Mutating a nanobody against a RelE/ParE family toxin

The surface this nanobody covers is mostly helical: two helices of the target, plus the short strand leading into the first. It mixes aromatic and aliphatic side chains with several acidic ones. The target is a RelE/ParE family toxin from a type II toxin-antitoxin system of Roseobacteraceae.

Target sequence: MKPKRVTPAADEALAAIFDYINADNPEAAARYYSTALDTFFGLPDGFVPHRASDSLPEVIRALPVPGFGGYTLRIAILDDAVYLITALRPGLTDKMKDDRTLPGWDEV

Starting nanobody: QVQLQESGGGLVQAGGSLRLSCAASGSIVSTSTVTWYRQAPGKQREWVATMFSSGRTVYASSVEGRFTLSRDNAKNTVYLQMNSLKPEDTAVYYCNLFDGEGYYWGQGTQVTVSS

Computed backbone of the complex, before any changes:
């Protein structure tokens, strides 16, 4: 079973989303944060979510955060580990042009 | 292996104070996000407070102004100071640590507030 790892950029993204939600609803911010981590660390061994984008490397996948419509995680499924590379708020698309502009991808 | 040990719970009268401790081994609290949750019998686990690695703290509205997070990096421990306790604060309190590589839970410590 591959280990699961969180990049520094993903850690920062989760904290930033926490802050964004916390401005109006501290309890929802905490629920988002715990749900995002539970979703990532609870990903079944061998499960492969949908590709994040046709313009990103195939190993980069998108994972929805249950109960938080439009919030998603970006993961990379590599030989050594499954990495959480960033988290995104609703309405933010992967506007990054390649894997070098996606936060956290450079850290794996 | 990362281990978390909560302590400091007990029985206290309403209006009283307790200080909970979350001592970590195998991971460093000053570079981690540490969160306290609580669970009363028959209820879902409820978020209480979070301390980010930066030292920034955030509290649930039900405890803000009464509970305070702090940490002692030399002891690798996060504290939850609970003042002006109310019967509705009665629960098992759990410490959770996220260190960028793993996500860990303690076994919990019981807090009981009598009226």
């Amino acid at each position: 079973m591959k280990p699961k790892r969180v990049t520094p950029a993903a850690d920062e993204a989760l904290a930033a989303i926490f802050d964004y939600i916390n401005a109006d609803n501290p309890e929802a911010a905490a629920r988002y944060y715990s749900t995002a981590l539970d979703t990532f660390f609870g990903l079944p061994d061998g499960f492969v979510p949908h590709r994040a984008s046709d313009s990103l490397p195939e190993v980069i996948r998108a994972l929805p955060v249950p109960g938080f419509g439009g919030y998603t995680l970006r993961i990379a499924i590599l030989d050594d580990a499954v990495y959480l590379i960033t988290a995104l708020r609703p309405g933010l698309t992967d506007k990054m042009k390649d894997d070098r502009t996606l936060p956290g991808w450079d850290e794996v | 292996q990362v281990q978390l040990q909560e302590s400091g719970g007990g029985l206290v009268q309403a209006g009283g104070s307790l200080r909970l401790s979350c001592a970590a081994s195998g991971s460093i609290v000053s570079t981690s996000t540490v969160t306290w949750y609580r669970q009363a019998p028959g209820k879902q686990r409820e978020w209480v407070a979070t301390m980010f690695s930066s030292g920034r703290t955030v509290y649930a509205s039900s405890v803000e102004g009464r509970f305070t997070l702090s940490r002692d990096n030399a002891k690798n421990t996060v504290y939850l100071q609970m003042n002006s306790l109310k019967p509705e604060d009665t629960a098992v309190y759990y410490c959770n640590l996220f260190d960028g590589e793993g996500y860990y839970w303690g076994q919990g410590t019981q807090v009981t507030v009598s009226s």

All structures here are computed, and the effect of each mutation is inferred from those predictions rather than measured. Positions are numbered sequentially along each chain, not by an antibody scheme. Each mutant is built on the running best, initially the starting nanobody, and compared with it.

Mutant 1. This has two mutations, R to K at position 56 and Y to S at position 103. Binder R56, in CDR2, forms a salt bridge with target D19. Binder Y103, in CDR3, lies against target L37, D38 and F41 and hydrogen-bonds to D38. The double change is predicted to hurt binding. No reliable pose emerges, so there are no new contacts to inspect. Lysine keeps the charge while serine gives up a whole ring, which makes position 103 the likelier culprit, but this mutant cannot separate them.

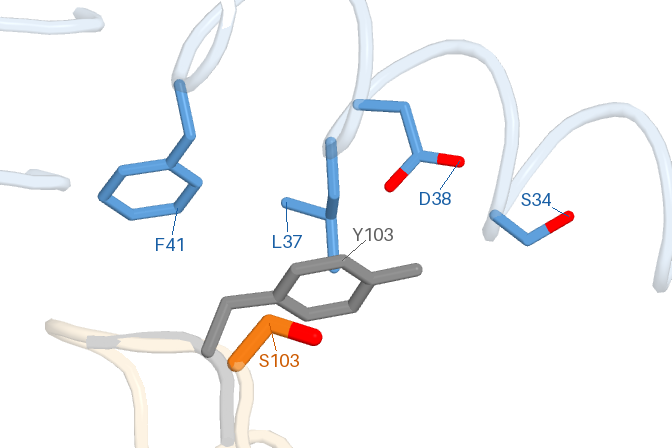
Y to S at binder position 103 beside target S34, L37, D38 and F41, with the old side chain gray, the new one orange and target residues blue. In every panel, a dashed line is a polar contact in that particular model; the discussion ignores those that don't recur across predictions.

Mutant 2. The mutation is F to G at position 98, in CDR3, where the ring touches target V6, D11, L37 and F41. If we introduce it, what we see in the prediction is much looser binding. The binder can no longer be placed with confidence. Glycine has no side chain, so it probably leaves a largely hydrophobic patch uncovered, and it may also make the loop floppier.

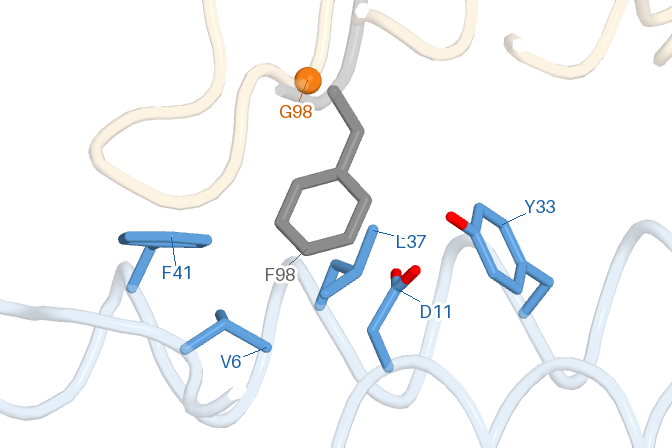
F to G at binder position 98, with target V6, D11, Y33, L37 and F41.

Mutant 3. Here we have F to V at position 52, a CDR2 residue that rests against target F18 and Y33. This binder is expected to bind far less avidly than the running best. Its pose is uncertain. Valine is still hydrophobic, but it is short and branched, and probably cannot span two aromatic partners as a phenyl ring does.

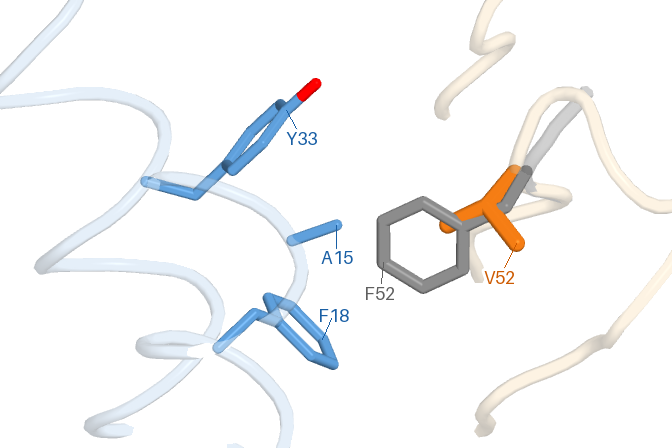
F to V at binder position 52, overlaid on the earlier pose, with target A15, F18 and Y33.

Mutant 4. This pairs R to M at position 56 with Y to K at position 59, both in CDR2. The arginine bridges to target D19, whereas the tyrosine only grazes target P26. Carrying both, the nanobody is predicted to be a weaker binder than the running best. There is no dependable pose. Methionine cannot form the salt bridge, which is a plausible cost, though the mutation at 59 may also contribute.

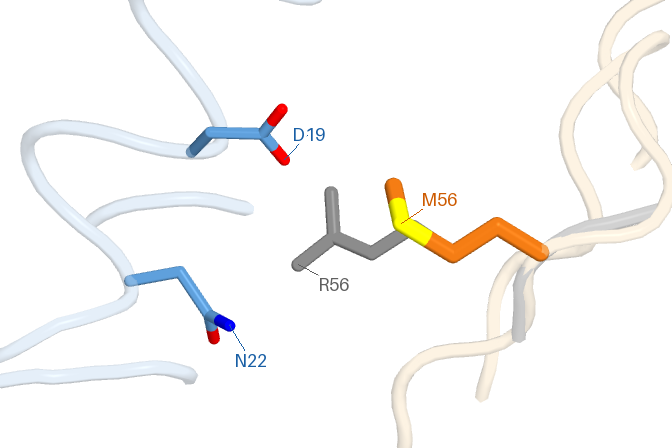
R to M at binder position 56, overlaid on the earlier pose, with target D19 and N22.

Mutant 5. The mutations are T to V at position 33, in CDR1, and V to L at position 58, in CDR2. Binder T33 touches and hydrogen-bonds to target Y33 (the shared number is a coincidence), and binder V58 contacts target F18. For this mutant, the computed affinity declines sharply. The model settles on no clear arrangement. Valine lacks threonine's hydroxyl and leucine needs more room than valine, so either mutation, or both, could be responsible.

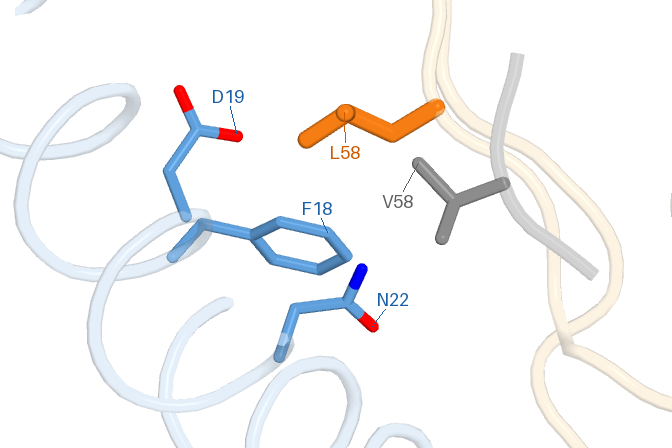
V to L at binder position 58, with target F18, D19 and N22.

Mutant 6. Next come Y to L at position 59 and Y to F at position 103. Binder Y59 brushes target P26, and binder Y103 covers target L37, D38 and F41. The combination is predicted to hurt binding badly, and it yields no trustworthy pose. Phenylalanine loses the hydroxyl that can bond to target D38. Still, Y59 could be supporting the nanobody's own structure, so the blame stays unassigned.

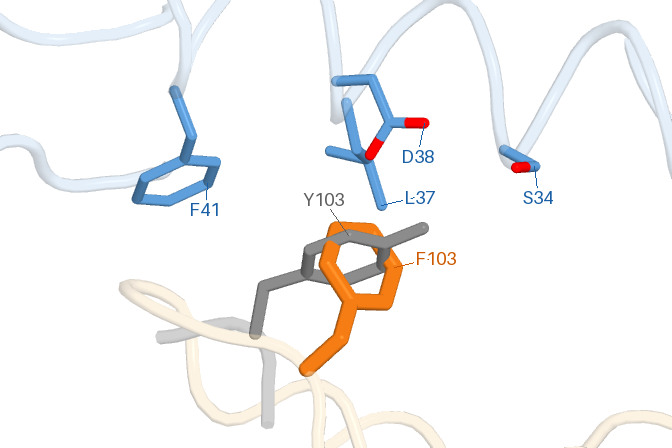
Y to F at binder position 103, with target S34, L37, D38 and F41.

Mutant 7. This is Y in place of F at position 52, the ring that meets target F18 and Y33. If we introduce it, the model gives much looser binding. The docking becomes uncertain, although only a hydroxyl has been added. The site may lack either the room or a hydrogen-bonding partner for that group.

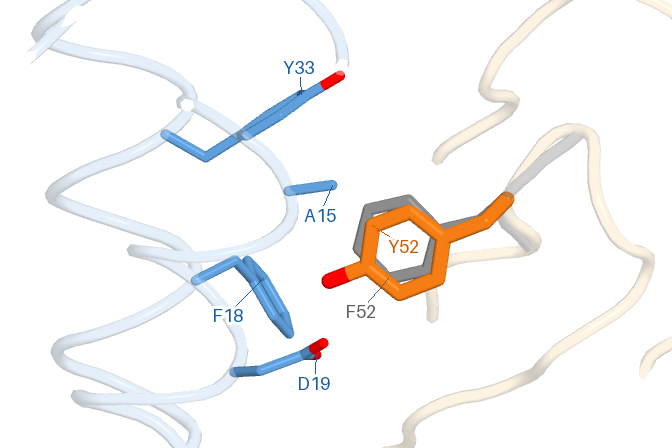
F to Y at binder position 52, overlaid on the earlier pose, with target A15, F18, D19 and Y33.

Mutant 8. Now Y to S at position 103 is made alone, replacing the ring that lies over target L37 and F41 and bonds to D38. This binder is expected to bind less avidly than the running best. Again the pose is unresolved. Serine is probably too short to reach those partners, and this mutation would be enough to account for the result of mutant 1.

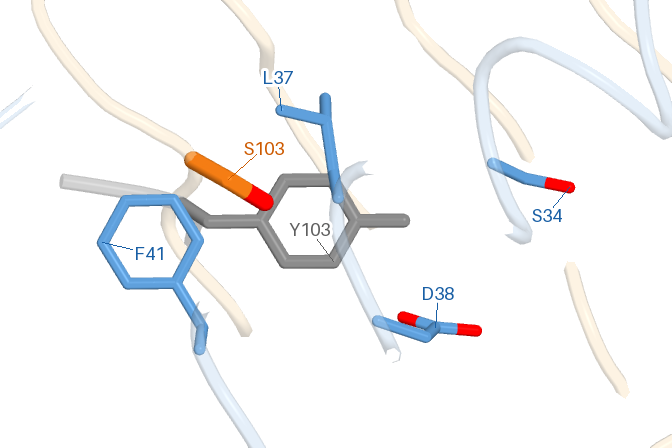
Y to S at binder position 103, with target S34, L37, D38 and F41.

Mutant 9. This combines R to K at position 56 with G to R at position 100, in CDR3. Binder R56 pairs with target D19, and binder G100 makes a backbone-to-backbone hydrogen bond with target V6. Carrying both, the nanobody is predicted to be a far stronger binder, and it becomes the running best. K56 keeps the salt bridge to D19. R100 keeps the backbone bond, adds contact with target V6, P8 and D11, and forms a salt bridge with D11. Those additions suggest that the gain comes from position 100, but neither mutation is tested alone. Both are carried forward.

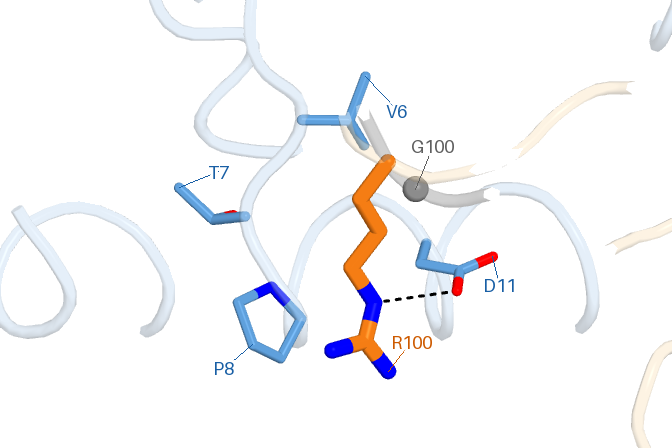
G to R at binder position 100, with target V6, T7, P8 and D11.

Mutant 10. The mutations are F to W at position 52 and Y to R at position 103. The old residues contact target F18 and Y33, and target L37, D38 and F41, respectively. For this mutant, the predicted affinity declines steeply. W52 touches target A15 as well as F18 and Y33, while R103 bridges to D38 and touches F41. Meanwhile binder T33 leaves target Y33 for D11, and binder W47 trades target P26 for F18. The bulky indole may be pushing its neighbours out of place, though two mutations leave that open.

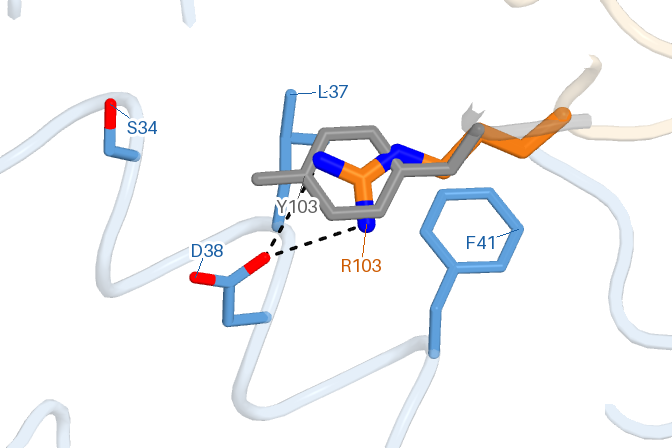
Y to R at binder position 103, with target S34, L37, D38 and F41.

Mutant 11. Here the mutation is T to N at position 33, where the threonine touches and hydrogen-bonds to target Y33. The change is predicted to be about neutral for binding, so the running best stays. N33 bonds to target D11 instead, binder F98 picks up contact with target Y33, and binder W47 loses target E27. One small polar residue seems able to replace another here by finding a different partner.

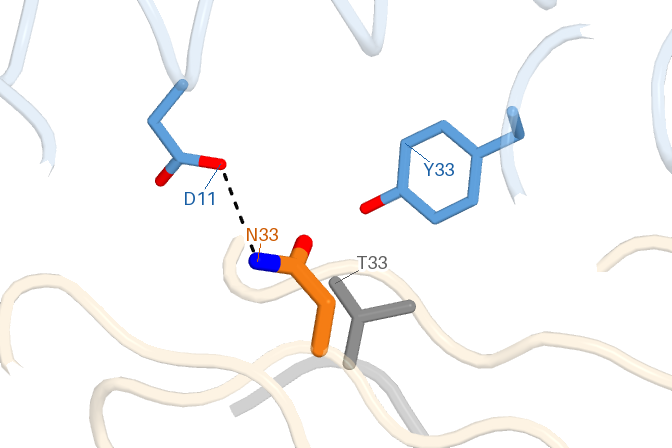
T to N at binder position 33, with target D11 and Y33.

Mutant 12. This is G to F at position 102, a CDR3 residue that only skims target F41. If we introduce it, modelled binding holds roughly steady, and the mutation is not kept. The new ring finds no consistent contact, although neighbouring binder E101 gains a salt bridge with target R5. A large hydrophobic side chain presumably adds little when it has nothing to lie against.

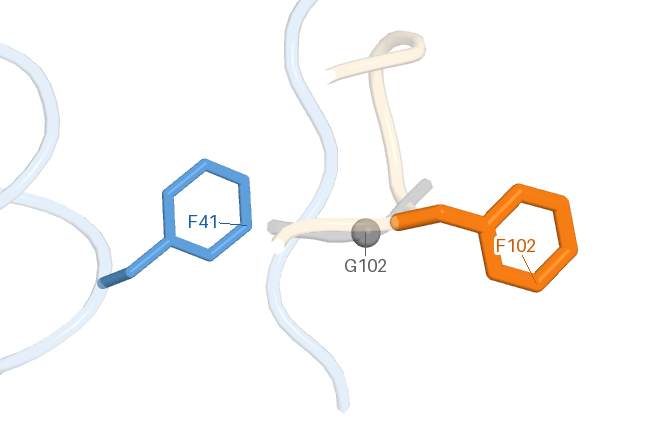
G to F at binder position 102, with target F41.

Mutant 13. We return to the ring against target F18 and Y33, with F to N at position 52. This binder is expected to bind far less avidly than the running best. No convincing pose is found. A small polar amide is probably a poor substitute for a flat hydrophobic surface beside two aromatic residues.

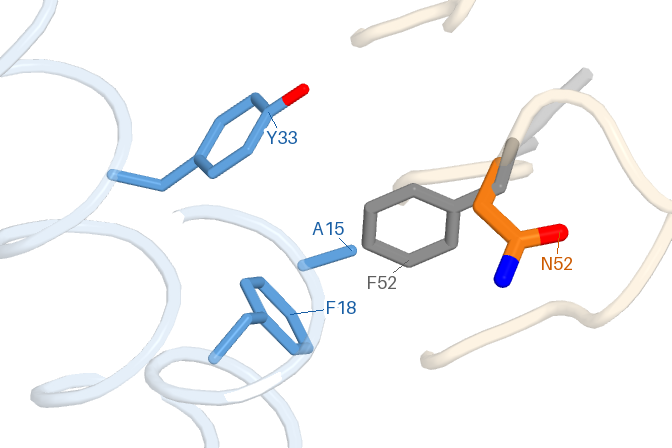
F to N at binder position 52, overlaid on the earlier pose, with target A15, F18 and Y33.

Mutant 14. This has F to S at position 98 and G to M at position 102. In the running best, binder F98 contacts target V6, L37 and F41, and binder G102 skims F41. Carrying both, the nanobody is predicted to be a much weaker binder. S98 hardly reaches L37, M102 only grazes F41, and binder Y37 gains a hydrogen bond to target S34. Lost hydrophobic contact at 98 is the likely cause, in line with mutant 2, although the methionine's share is unknown.

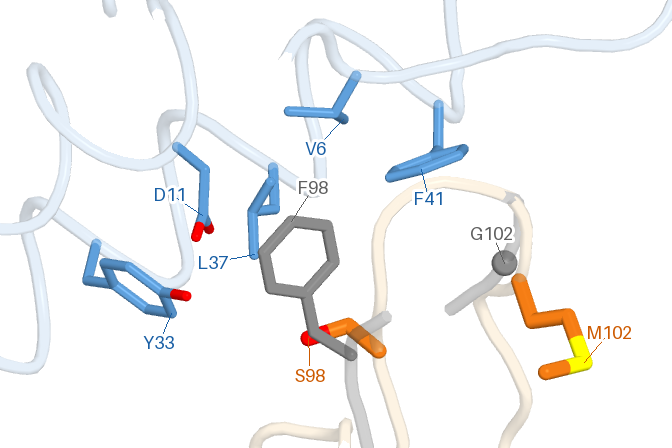
F to S at binder position 98 and G to M at 102, with target V6, D11, Y33, L37 and F41.

Mutant 15. The mutation is F to L at position 98, again replacing the ring against target V6, L37 and F41. For this mutant, the computed affinity holds about steady, and the running best is unchanged. L98 retains only L37. Binder W47 gains target F18, and binder Y103 loses some contact with target D38. Set beside glycine and serine, this suggests that the position needs hydrophobic bulk but not necessarily a ring.

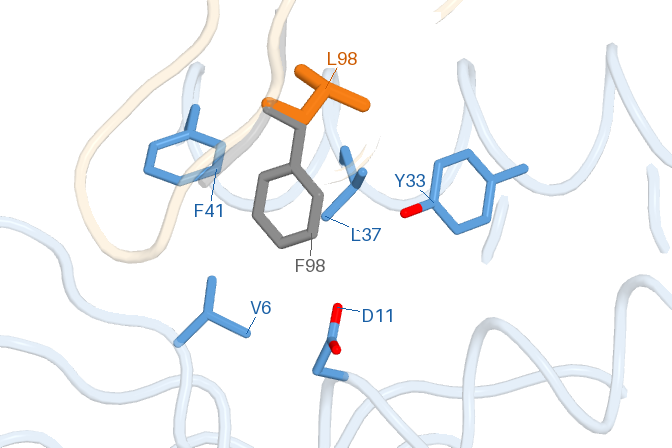
F to L at binder position 98, with target V6, D11, Y33, L37 and F41.

Mutant 16. Now Y to R at position 103 is made alone, where the tyrosine lies on target L37, D38 and F41 and bonds to D38. The change is predicted to help binding, and it is carried forward in the new running best. R103 forms a salt bridge with D38, hydrogen-bonds to the backbone of target S34, and lies along S34, L37 and F41. Binder W47 also gains target F18. Arginine probably suits the site because its long stem covers the hydrophobic residues while its charged tip meets the acid. This also points to W52 as the problem in mutant 10.

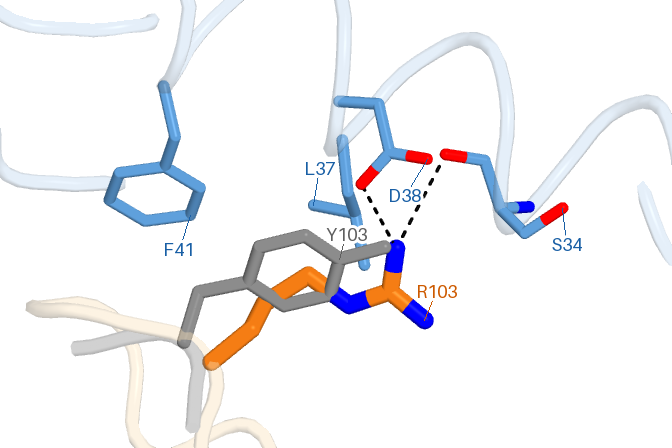
Y to R at binder position 103, with target S34, L37, D38 and F41.

Mutant 17. This is R to Y at position 100. The arginine has a backbone hydrogen bond with target V6 and touches V6, P8 and D11. If we introduce tyrosine, the prediction shows much looser binding. The binder shifts: Y100 bonds through its backbone to target R5, touches target T7 and Y83, and bonds to the backbone of target E107. Binder T33 swaps target Y33 for D11, binder W47 and T50 meet target Y33, and W47 loses target P26. The rigid ring apparently disrupts the backbone pairing with V6 that both glycine and arginine allow, and the new contacts do not compensate.

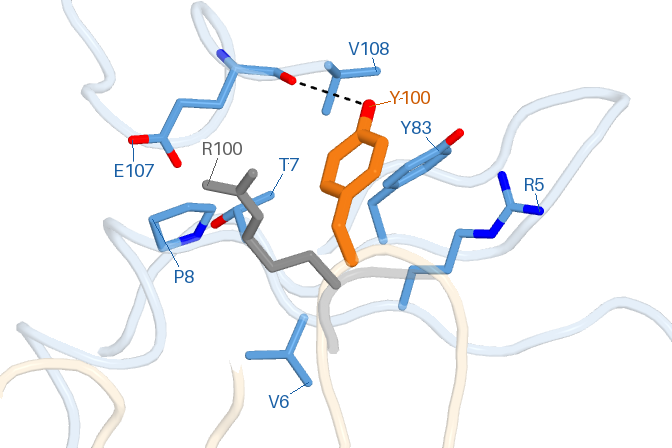
R to Y at binder position 100, with the old binder overlaid on the new pose, near target R5, V6, T7, P8, Y83 and E107.

Mutant 18. The mutation is T to W at position 33, replacing the residue that touches and bonds to target Y33. This binder is expected to bind far less avidly than the running best. W33 contacts target L14, A15 and Y33, but the hydrogen bond is gone and the pose moves. Binder F52 loses target Y33, and binder R103 loses its bond to the target S34 backbone. Tryptophan is probably too large for a spot that accepts threonine or asparagine.

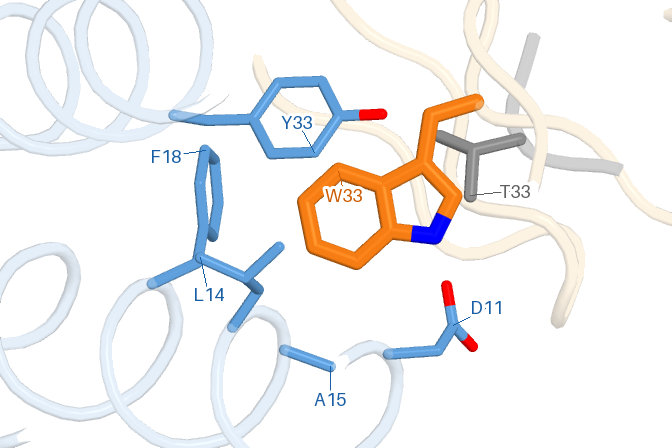
T to W at binder position 33, with target D11, L14, A15, F18 and Y33.

The best design overall is mutant 16, which carries R to K at position 56, G to R at position 100 and Y to R at position 103. Its modelled interface is confident, and it is predicted to bind far better than the starting nanobody.

Final sequence: QVQLQESGGGLVQAGGSLRLSCAASGSIVSTSTVTWYRQAPGKQREWVATMFSSGKTVYASSVEGRFTLSRDNAKNTVYLQMNSLKPEDTAVYYCNLFDREGRYWGQGTQVTVSS

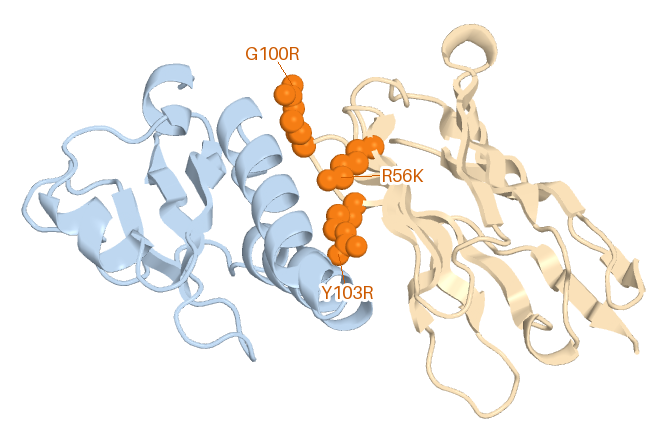
The whole final complex, with the target pale blue, the binder pale orange and the side chains that differ from the start as orange spheres.

So what does this target want? The predictions favor two hydrophobic anchors. One is phenylalanine at binder position 52, against target A15, F18 and Y33, where no replacement tried is tolerated. The other is phenylalanine or leucine at 98, on the patch around target L37. Binder W47, V58 and S61 complete the interface at target F18, P26, E27 and A30, though none is mutated alone.

Around those anchors, the predictions favor long, positively charged side chains near the target's acids: lysine or arginine at 56 for D19, arginine at 103 for D38, and arginine at 100 beside D11. The salt bridge from 100 does not persist in the final model, but its backbone bond to target V6 does. Position 33 does best with a small polar residue.

What the predictions discourage is a tiny side chain at 98 or 103, tryptophan at 33, and tyrosine at 100. Extra contacts do not appear to pay when they displace the rest of the interface.